Engineer: The surface this nanobody covers belongs to a CRM domain-containing protein from an Oscillospiraceae bacterium, possibly just one domain of it.

The target sequence is MTSKERAALRGQANTIEPLFQVGKGGLSDTLISQVVDALNKRELIKLKVLLESSPITPREAADEIAKQTDSEVIQVVGGSMIFYKYNPELHQAEKTKSKKNSTKTKGKPKKK

The starting nanobody is QVQLQESGGGLVQAGGSLRLSCAASGSGNSFFRMGWYRQAPGKQRELVAVIRVIHTNYADSVKGRFTISRDNAKNTVYLQMDSLRPEDTAVYYCNAASYSRDGGEYWGQGTQVTVSS

The predicted pose of the binder on its target:
């Protein structure tokens, strides 16, 4: 990832709300699975560590989440953590007309 | 709740330009995907352009002529349409996918673009 791309991601992350919170339960398998699913759909997400109840620091949580989700930490500020993961399948589907419909896609425009 | 409002459609001669805008209203929303689709009479709705976090994608038929951009502070997506052709005539729809936990996807009502020869 280039420095220009990283700066753009930080700028966009300023406007998004935390999707999930990390509290006293820490980094459960359920949380990690939800983060993977969110990254696959959204590519850029913000998470929040509940500082008064979390067993780990935001930096520790960010590094471990990124490792387990194969994503990049874009920013850690206060309790907020920003992650990015490019999903090439999303972009392949959007570069040209689809040659065939996939029944597993959601949010497609209606076909006549 | 989110509402999308398109503007900037109209009648233009071939070779001309139009700029479409789509503003999202509603408190606290940001979007991980905003895009433009179009539907000509008797045709299926097709993807024109989409902007995600830092990447854009275009239908082959508009690549090099159309440019998508967004202003995150205004929750607005734009479509600059240059070198317009009669085959670009369609109703253009704005689409957005929200960062909200509901993950909601929203559609505008559409704006007509007519390109005359």

What does that surface look like?

Analyst: It spans helices, strands and loops. The binder's CDR2 reaches from target L9 and L44 across to H91 and E94, CDR1 rests against target K41 and R42, and CDR3 lies beside target I16 and R42. Numbering is sequential along each chain, with no antibody scheme. All structures and binding changes here are computed from modelled interfaces, not measured.

Engineer: Each mutant is compared with the baseline, the best binder so far. What does R52Y in CDR2 do to binding?

Analyst: It is predicted to weaken binding. Binder R52 hydrogen-bonds to the backbone of target K41, leans on L90 and forms a salt bridge with E94. Tyrosine lies against target L90 and H91 but makes neither polar link, and the pose moves. Arginine's long reach and polar tip probably suit this site better.

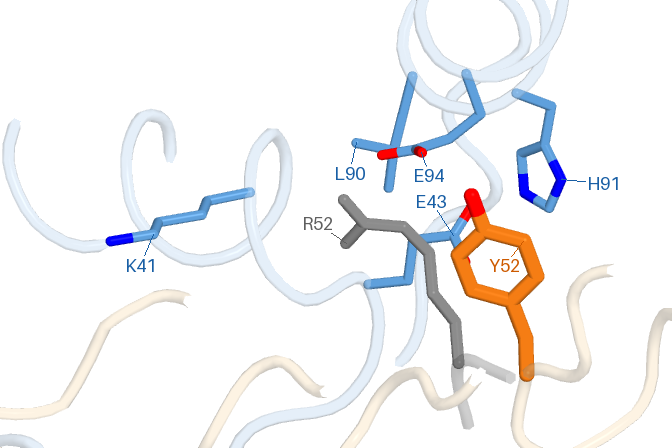
R52Y beside target K41, L90, H91 and E94, with the old side chain gray, the new one orange and target residues blue. In every panel, a dashed line is a polar contact in that particular model; a bond that most other predictions lack is treated as absent in the text.

Engineer: Is the Y99L mutant, in CDR3, predicted to be the better binder?

Analyst: No, predicted far worse. Binder Y99 nestles against target I16 and R42 and hydrogen-bonds to R42 and the L44 backbone. With leucine, no reliable pose emerges. Leucine is hydrophobic too, so the missing feature may be the broad, flat ring.

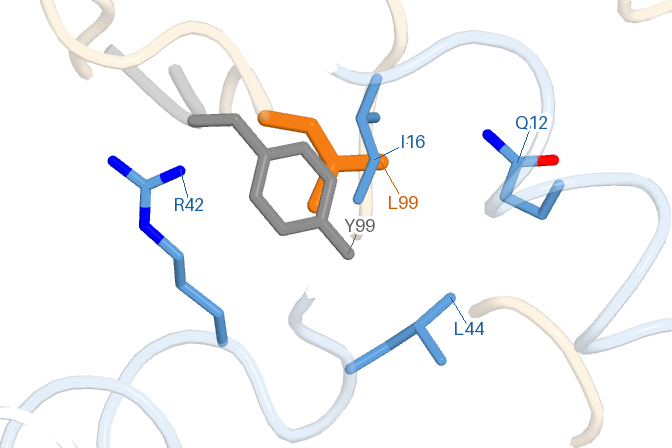
Y99L with target Q12, I16, R42 and L44.

Engineer: Rate G103V as a modification to binding.

Analyst: Harmful, most likely. This CDR3 glycine only grazes target K41 and R42. Valine finds no lasting contact, and the binder repositions. The loop may need glycine's flexibility or small size.

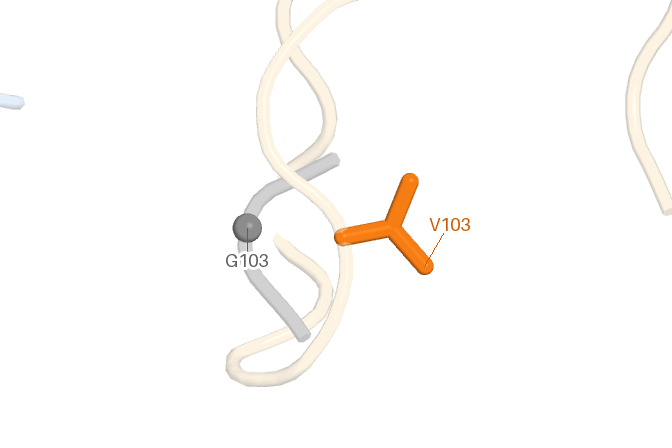
G103V, with the old binder laid onto the new pose and no target residue near enough to draw.

Engineer: Give a verdict on S30H, S98E and Y99I together: tighter, looser or the same?

Analyst: Much looser, by prediction, with no convincing placement. Binder S30 only brushes target T15 and I16, and S98 brushes R42. Losing the ring at 99 again is a plausible cause, but the substitutions are not separated.

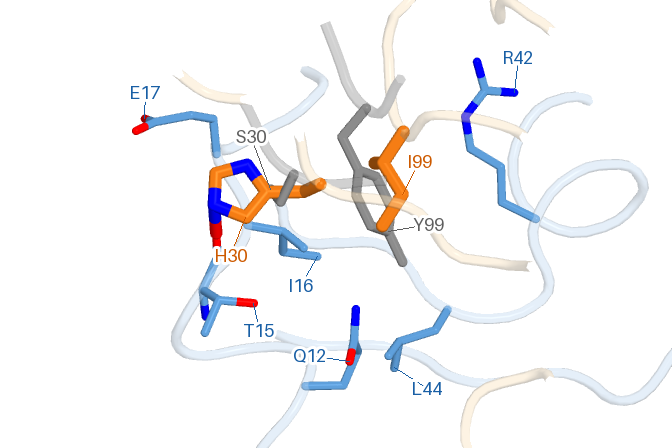
Y99I and S30H with target Q12, T15, I16, R42 and L44.

Engineer: Characterise the binding outcome of G28S, T56S and R101I.

Analyst: Improved predicted binding, so all three enter the baseline. Binder positions 28 and 56 have no steady target contact before or after. In CDR3, R101 skims target L19 and R42, whereas isoleucine settles against L19 and F20 in a shifted pose. Trading a positive charge near R42 for hydrophobic contact could help, though no substitution can be credited alone.

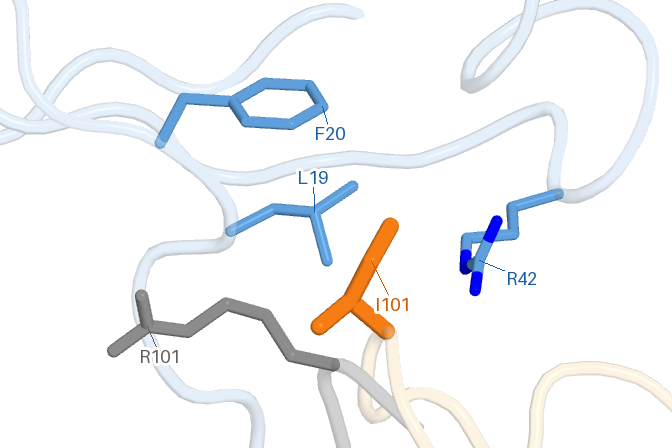
R101I with target L19, F20 and R42.

Engineer: Does Y106Q push affinity up or down?

Analyst: Down, in the prediction. Neither residue at this CDR3 position holds on to the target. Yet the pose changes, binder I101 leaves target L19 and F20, and binder S100 loses its backbone hydrogen bond to target R42. The tyrosine may brace the loop.

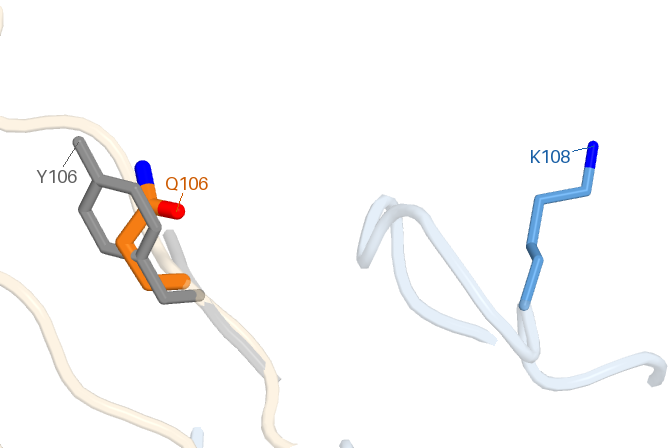
Y106Q with target K108.

Engineer: What does Y58D do to binding?

Analyst: It sharply weakens predicted binding. Binder Y58, in CDR2, has only a glancing contact with target K95, and aspartate has no stable one. As the pose moves, binder R52 loses its bond to the target K41 backbone, and binder L47 and N57 no longer rest against target E94. The ring perhaps supports CDR2.

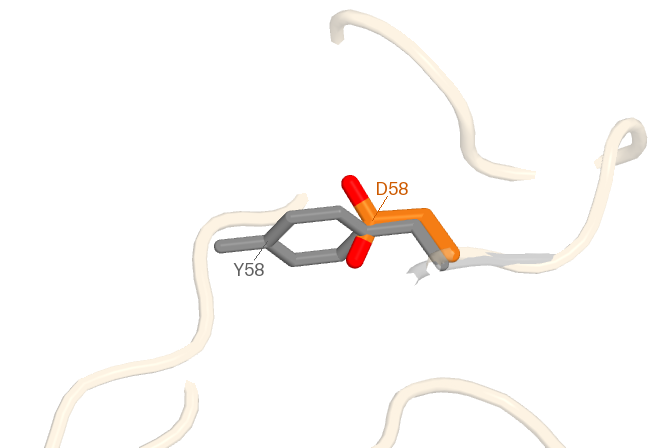
Y58D, with no target residue close enough to show.

Engineer: Is the mutant with I54Y, Y99F and E105S predicted to be the better binder?

Analyst: No, predicted comparable, so the baseline stays. At binder 54, tyrosine keeps target E5 but trades L9 for A8. F99 stays against target I16 and L44 but lacks the hydroxyl that bonds to the L44 and I45 backbone in this baseline. Binder 105 makes no steady contact either way. Gains and losses could be cancelling.

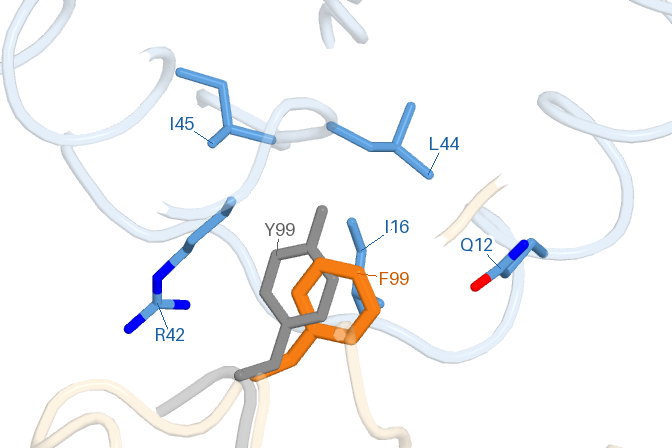
Y99F with target Q12, I16, R42, L44 and I45.

Engineer: Rate R52S.

Analyst: Very harmful, most likely, and the modelled complex becomes unreliable. Serine is presumably too short to replace arginine's links to target K41 and E94, or even to cover L90 and H91 as tyrosine does.

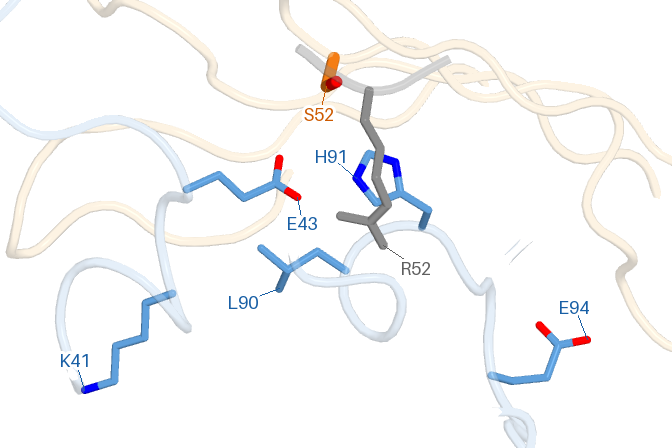
R52S with target K41, L90, H91 and E94.

Engineer: And Y99F alone: tighter, looser or the same?

Analyst: Tighter, as computed, and it joins the baseline. The hydroxyl's bonds go, but the ring sits against target Q12, I16 and L44, and its backbone still bonds to target R42. The pose adjusts, with binder N72 gaining a hydrogen bond to target Q12 and binder I101 leaving target F20. Given the leucine result, this largely hydrophobic patch seems to need the ring and not the hydroxyl.

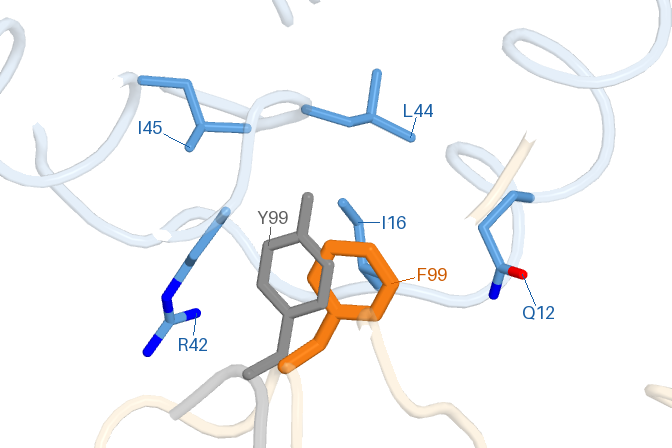
Y99F on its own, with target Q12, I16, R42, L44 and I45.

Engineer: Characterise the outcome of R52P, S98G and I101S.

Analyst: Severely impaired predicted binding, with no trustworthy pose. Binder S98 and I101 make only light contact in this baseline, around target R42 and E17 to L19. Proline removes R52's links to target K41, L90 and E94 and constrains the backbone. That could suffice, although the other substitutions may contribute.

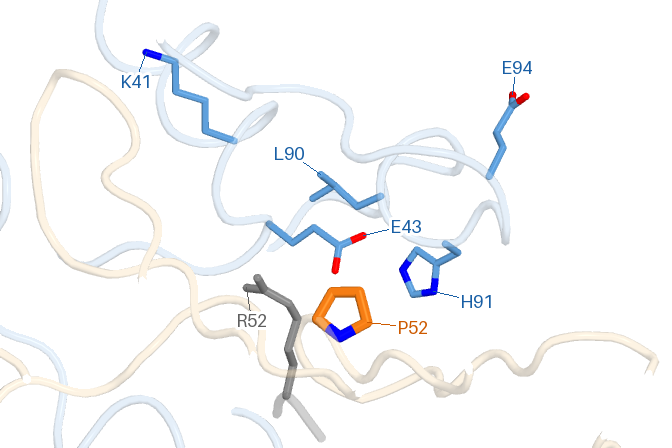
R52P with target K41, L90, H91 and E94.

Engineer: Do V53E, I54L and G103L together push affinity up or down?

Analyst: Far down, the model predicts. Glutamate keeps valine's contacts with target L9, Q12 and L44, but brings negative charge among leucines and close to target E43. L54 touches the same target residues as isoleucine, and L103 loses glycine's faint contact with target R42. The pose shifts, breaking the bond from binder S100 to R42. Charge repulsion and the lost glycine are both suspects.

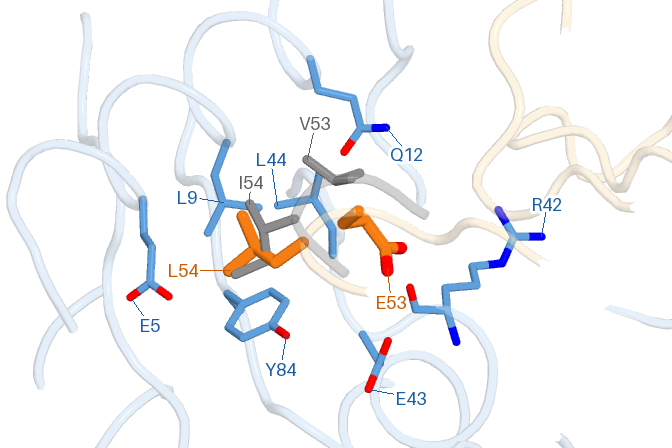
V53E and I54L with target E5, L9, Q12, E43, L44 and Y84.

Engineer: What do S30A, F32V and Y58L do to binding?

Analyst: They are predicted to weaken it greatly, leaving no dependable pose. In CDR1, F32 lies against target K41 and R42, whose long, positively charged side chains suit an aromatic face that valine lacks. Binder S30 and Y58 are marginal contacts, but Y58 also tolerates aspartate poorly, so the loss cannot be pinned on F32V.

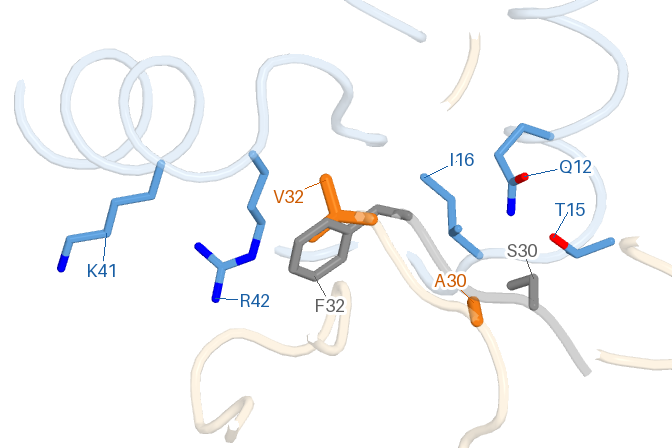
S30A and F32V with target Q12, T15, I16, K41 and R42.

Engineer: Is G103R predicted to give the better binder?

Analyst: No, predicted far worse. Glycine's slight contact with target R42 becomes an equally slight one with K41. In the altered pose, binder F99 gains target R42, but both it and binder N72 lose target Q12. As with valine, a side chain probably disturbs the loop, and positive charge near K41 and R42 may add to the cost.

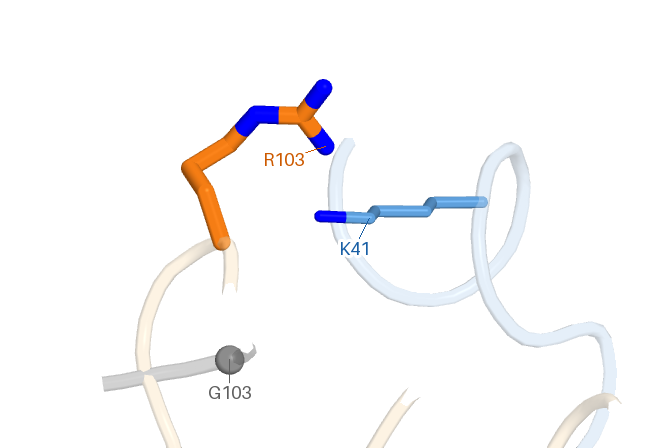
G103R near target K41, with the old binder laid onto the new pose.

Engineer: Rate R33K, V53H and N57D together.

Analyst: Harmful, most likely. Lysine loses binder R33's salt bridge to target E94. D57 keeps target H91 but gives up E94 and K95, perhaps repelled by the glutamate. H53 retains valine's contacts and adds hydrogen bonds to target Q12 and the R42 backbone, yet the combination still comes out behind.

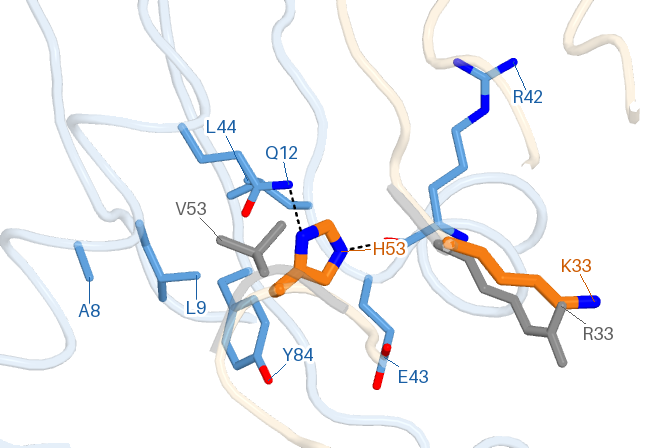
V53H and R33K with target L9, Q12, R42, E43 and L44.

Engineer: Give a verdict on I54L alone: tighter, looser or the same?

Analyst: Tighter, in the prediction, so it is carried forward. Leucine meets target E5, L9 and Y84 just as isoleucine does. Nearby, binder V53 gains contact with target Y84 and a backbone hydrogen bond to Q12, while binder R52 picks up target H91. Moving the side chain's branch outward may let CDR2 seat better. Binder R33 and R52 both lose their salt bridges to target E94, so those appear dispensable here.

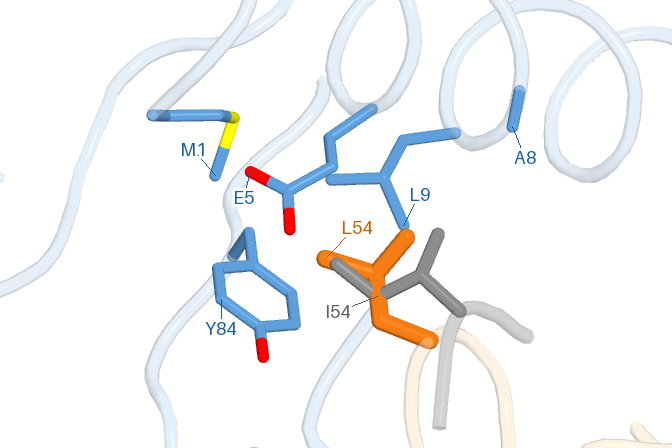
I54L with target E5, A8, L9 and Y84.

Engineer: Characterise the binding outcome of F31I.

Analyst: Badly impaired predicted binding, without a credible pose. Binder F31 has no steady hold on the target, so the contacts do not explain this. It may help shape CDR1.

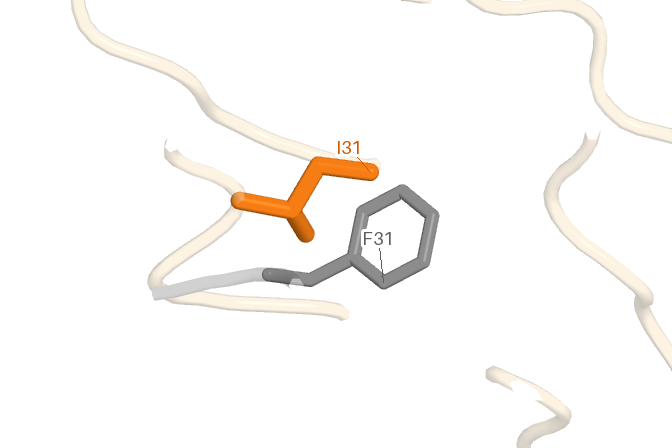
F31I, with no target residue within drawing range.

Engineer: Which design comes out best overall?

Analyst: The one carrying G28S, I54L, T56S, Y99F and R101I. It is predicted to bind far better than the start, with a confidently modelled interface.

Its sequence is QVQLQESGGGLVQAGGSLRLSCAASGSSNSFFRMGWYRQAPGKQRELVAVIRVLHSNYADSVKGRFTISRDNAKNTVYLQMDSLRPEDTAVYYCNAASFSIDGGEYWGQGTQVTVSS

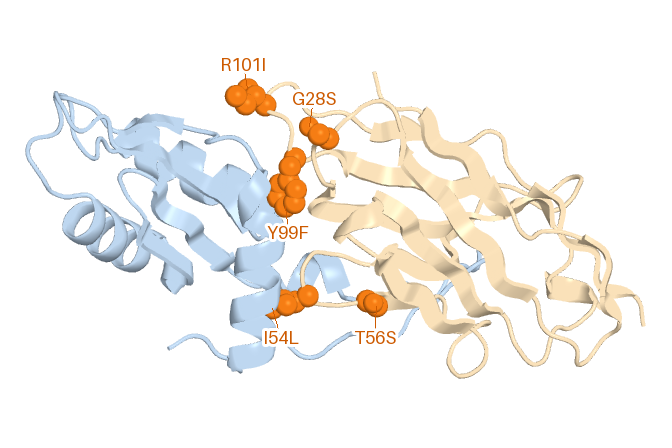
The whole final complex, with the target pale blue, the binder pale orange and side chains that differ from the start as orange spheres.

Engineer: So what does this target want from a binder?

Analyst: The predictions favor an aromatic ring at binder 99 against target I16 and L44, with phenylalanine ahead of tyrosine. They favor arginine at 52, reaching the target K41 backbone and covering L90 and H91, and hydrophobic residues at 53 and 54 over target L9 and Y84, with leucine ahead of isoleucine at 54.

The best design also sets binder F32 against target K41 and R42, and binder H55 and N57 against target H91. Its CDR3 backbone bonds to target R42 through positions 99 and 100, and to E17 through I101. The side chains at these remaining positions are never tested singly, so their requirements are less certain.

The predictions argue against shortening R52, putting an aliphatic residue at 99, adding bulk at G103 and, more tentatively, placing acids at 53 or 57 near target glutamates. They also favor keeping binder F31, Y58 and Y106, whose replacement costs predicted binding even though they hardly meet the target.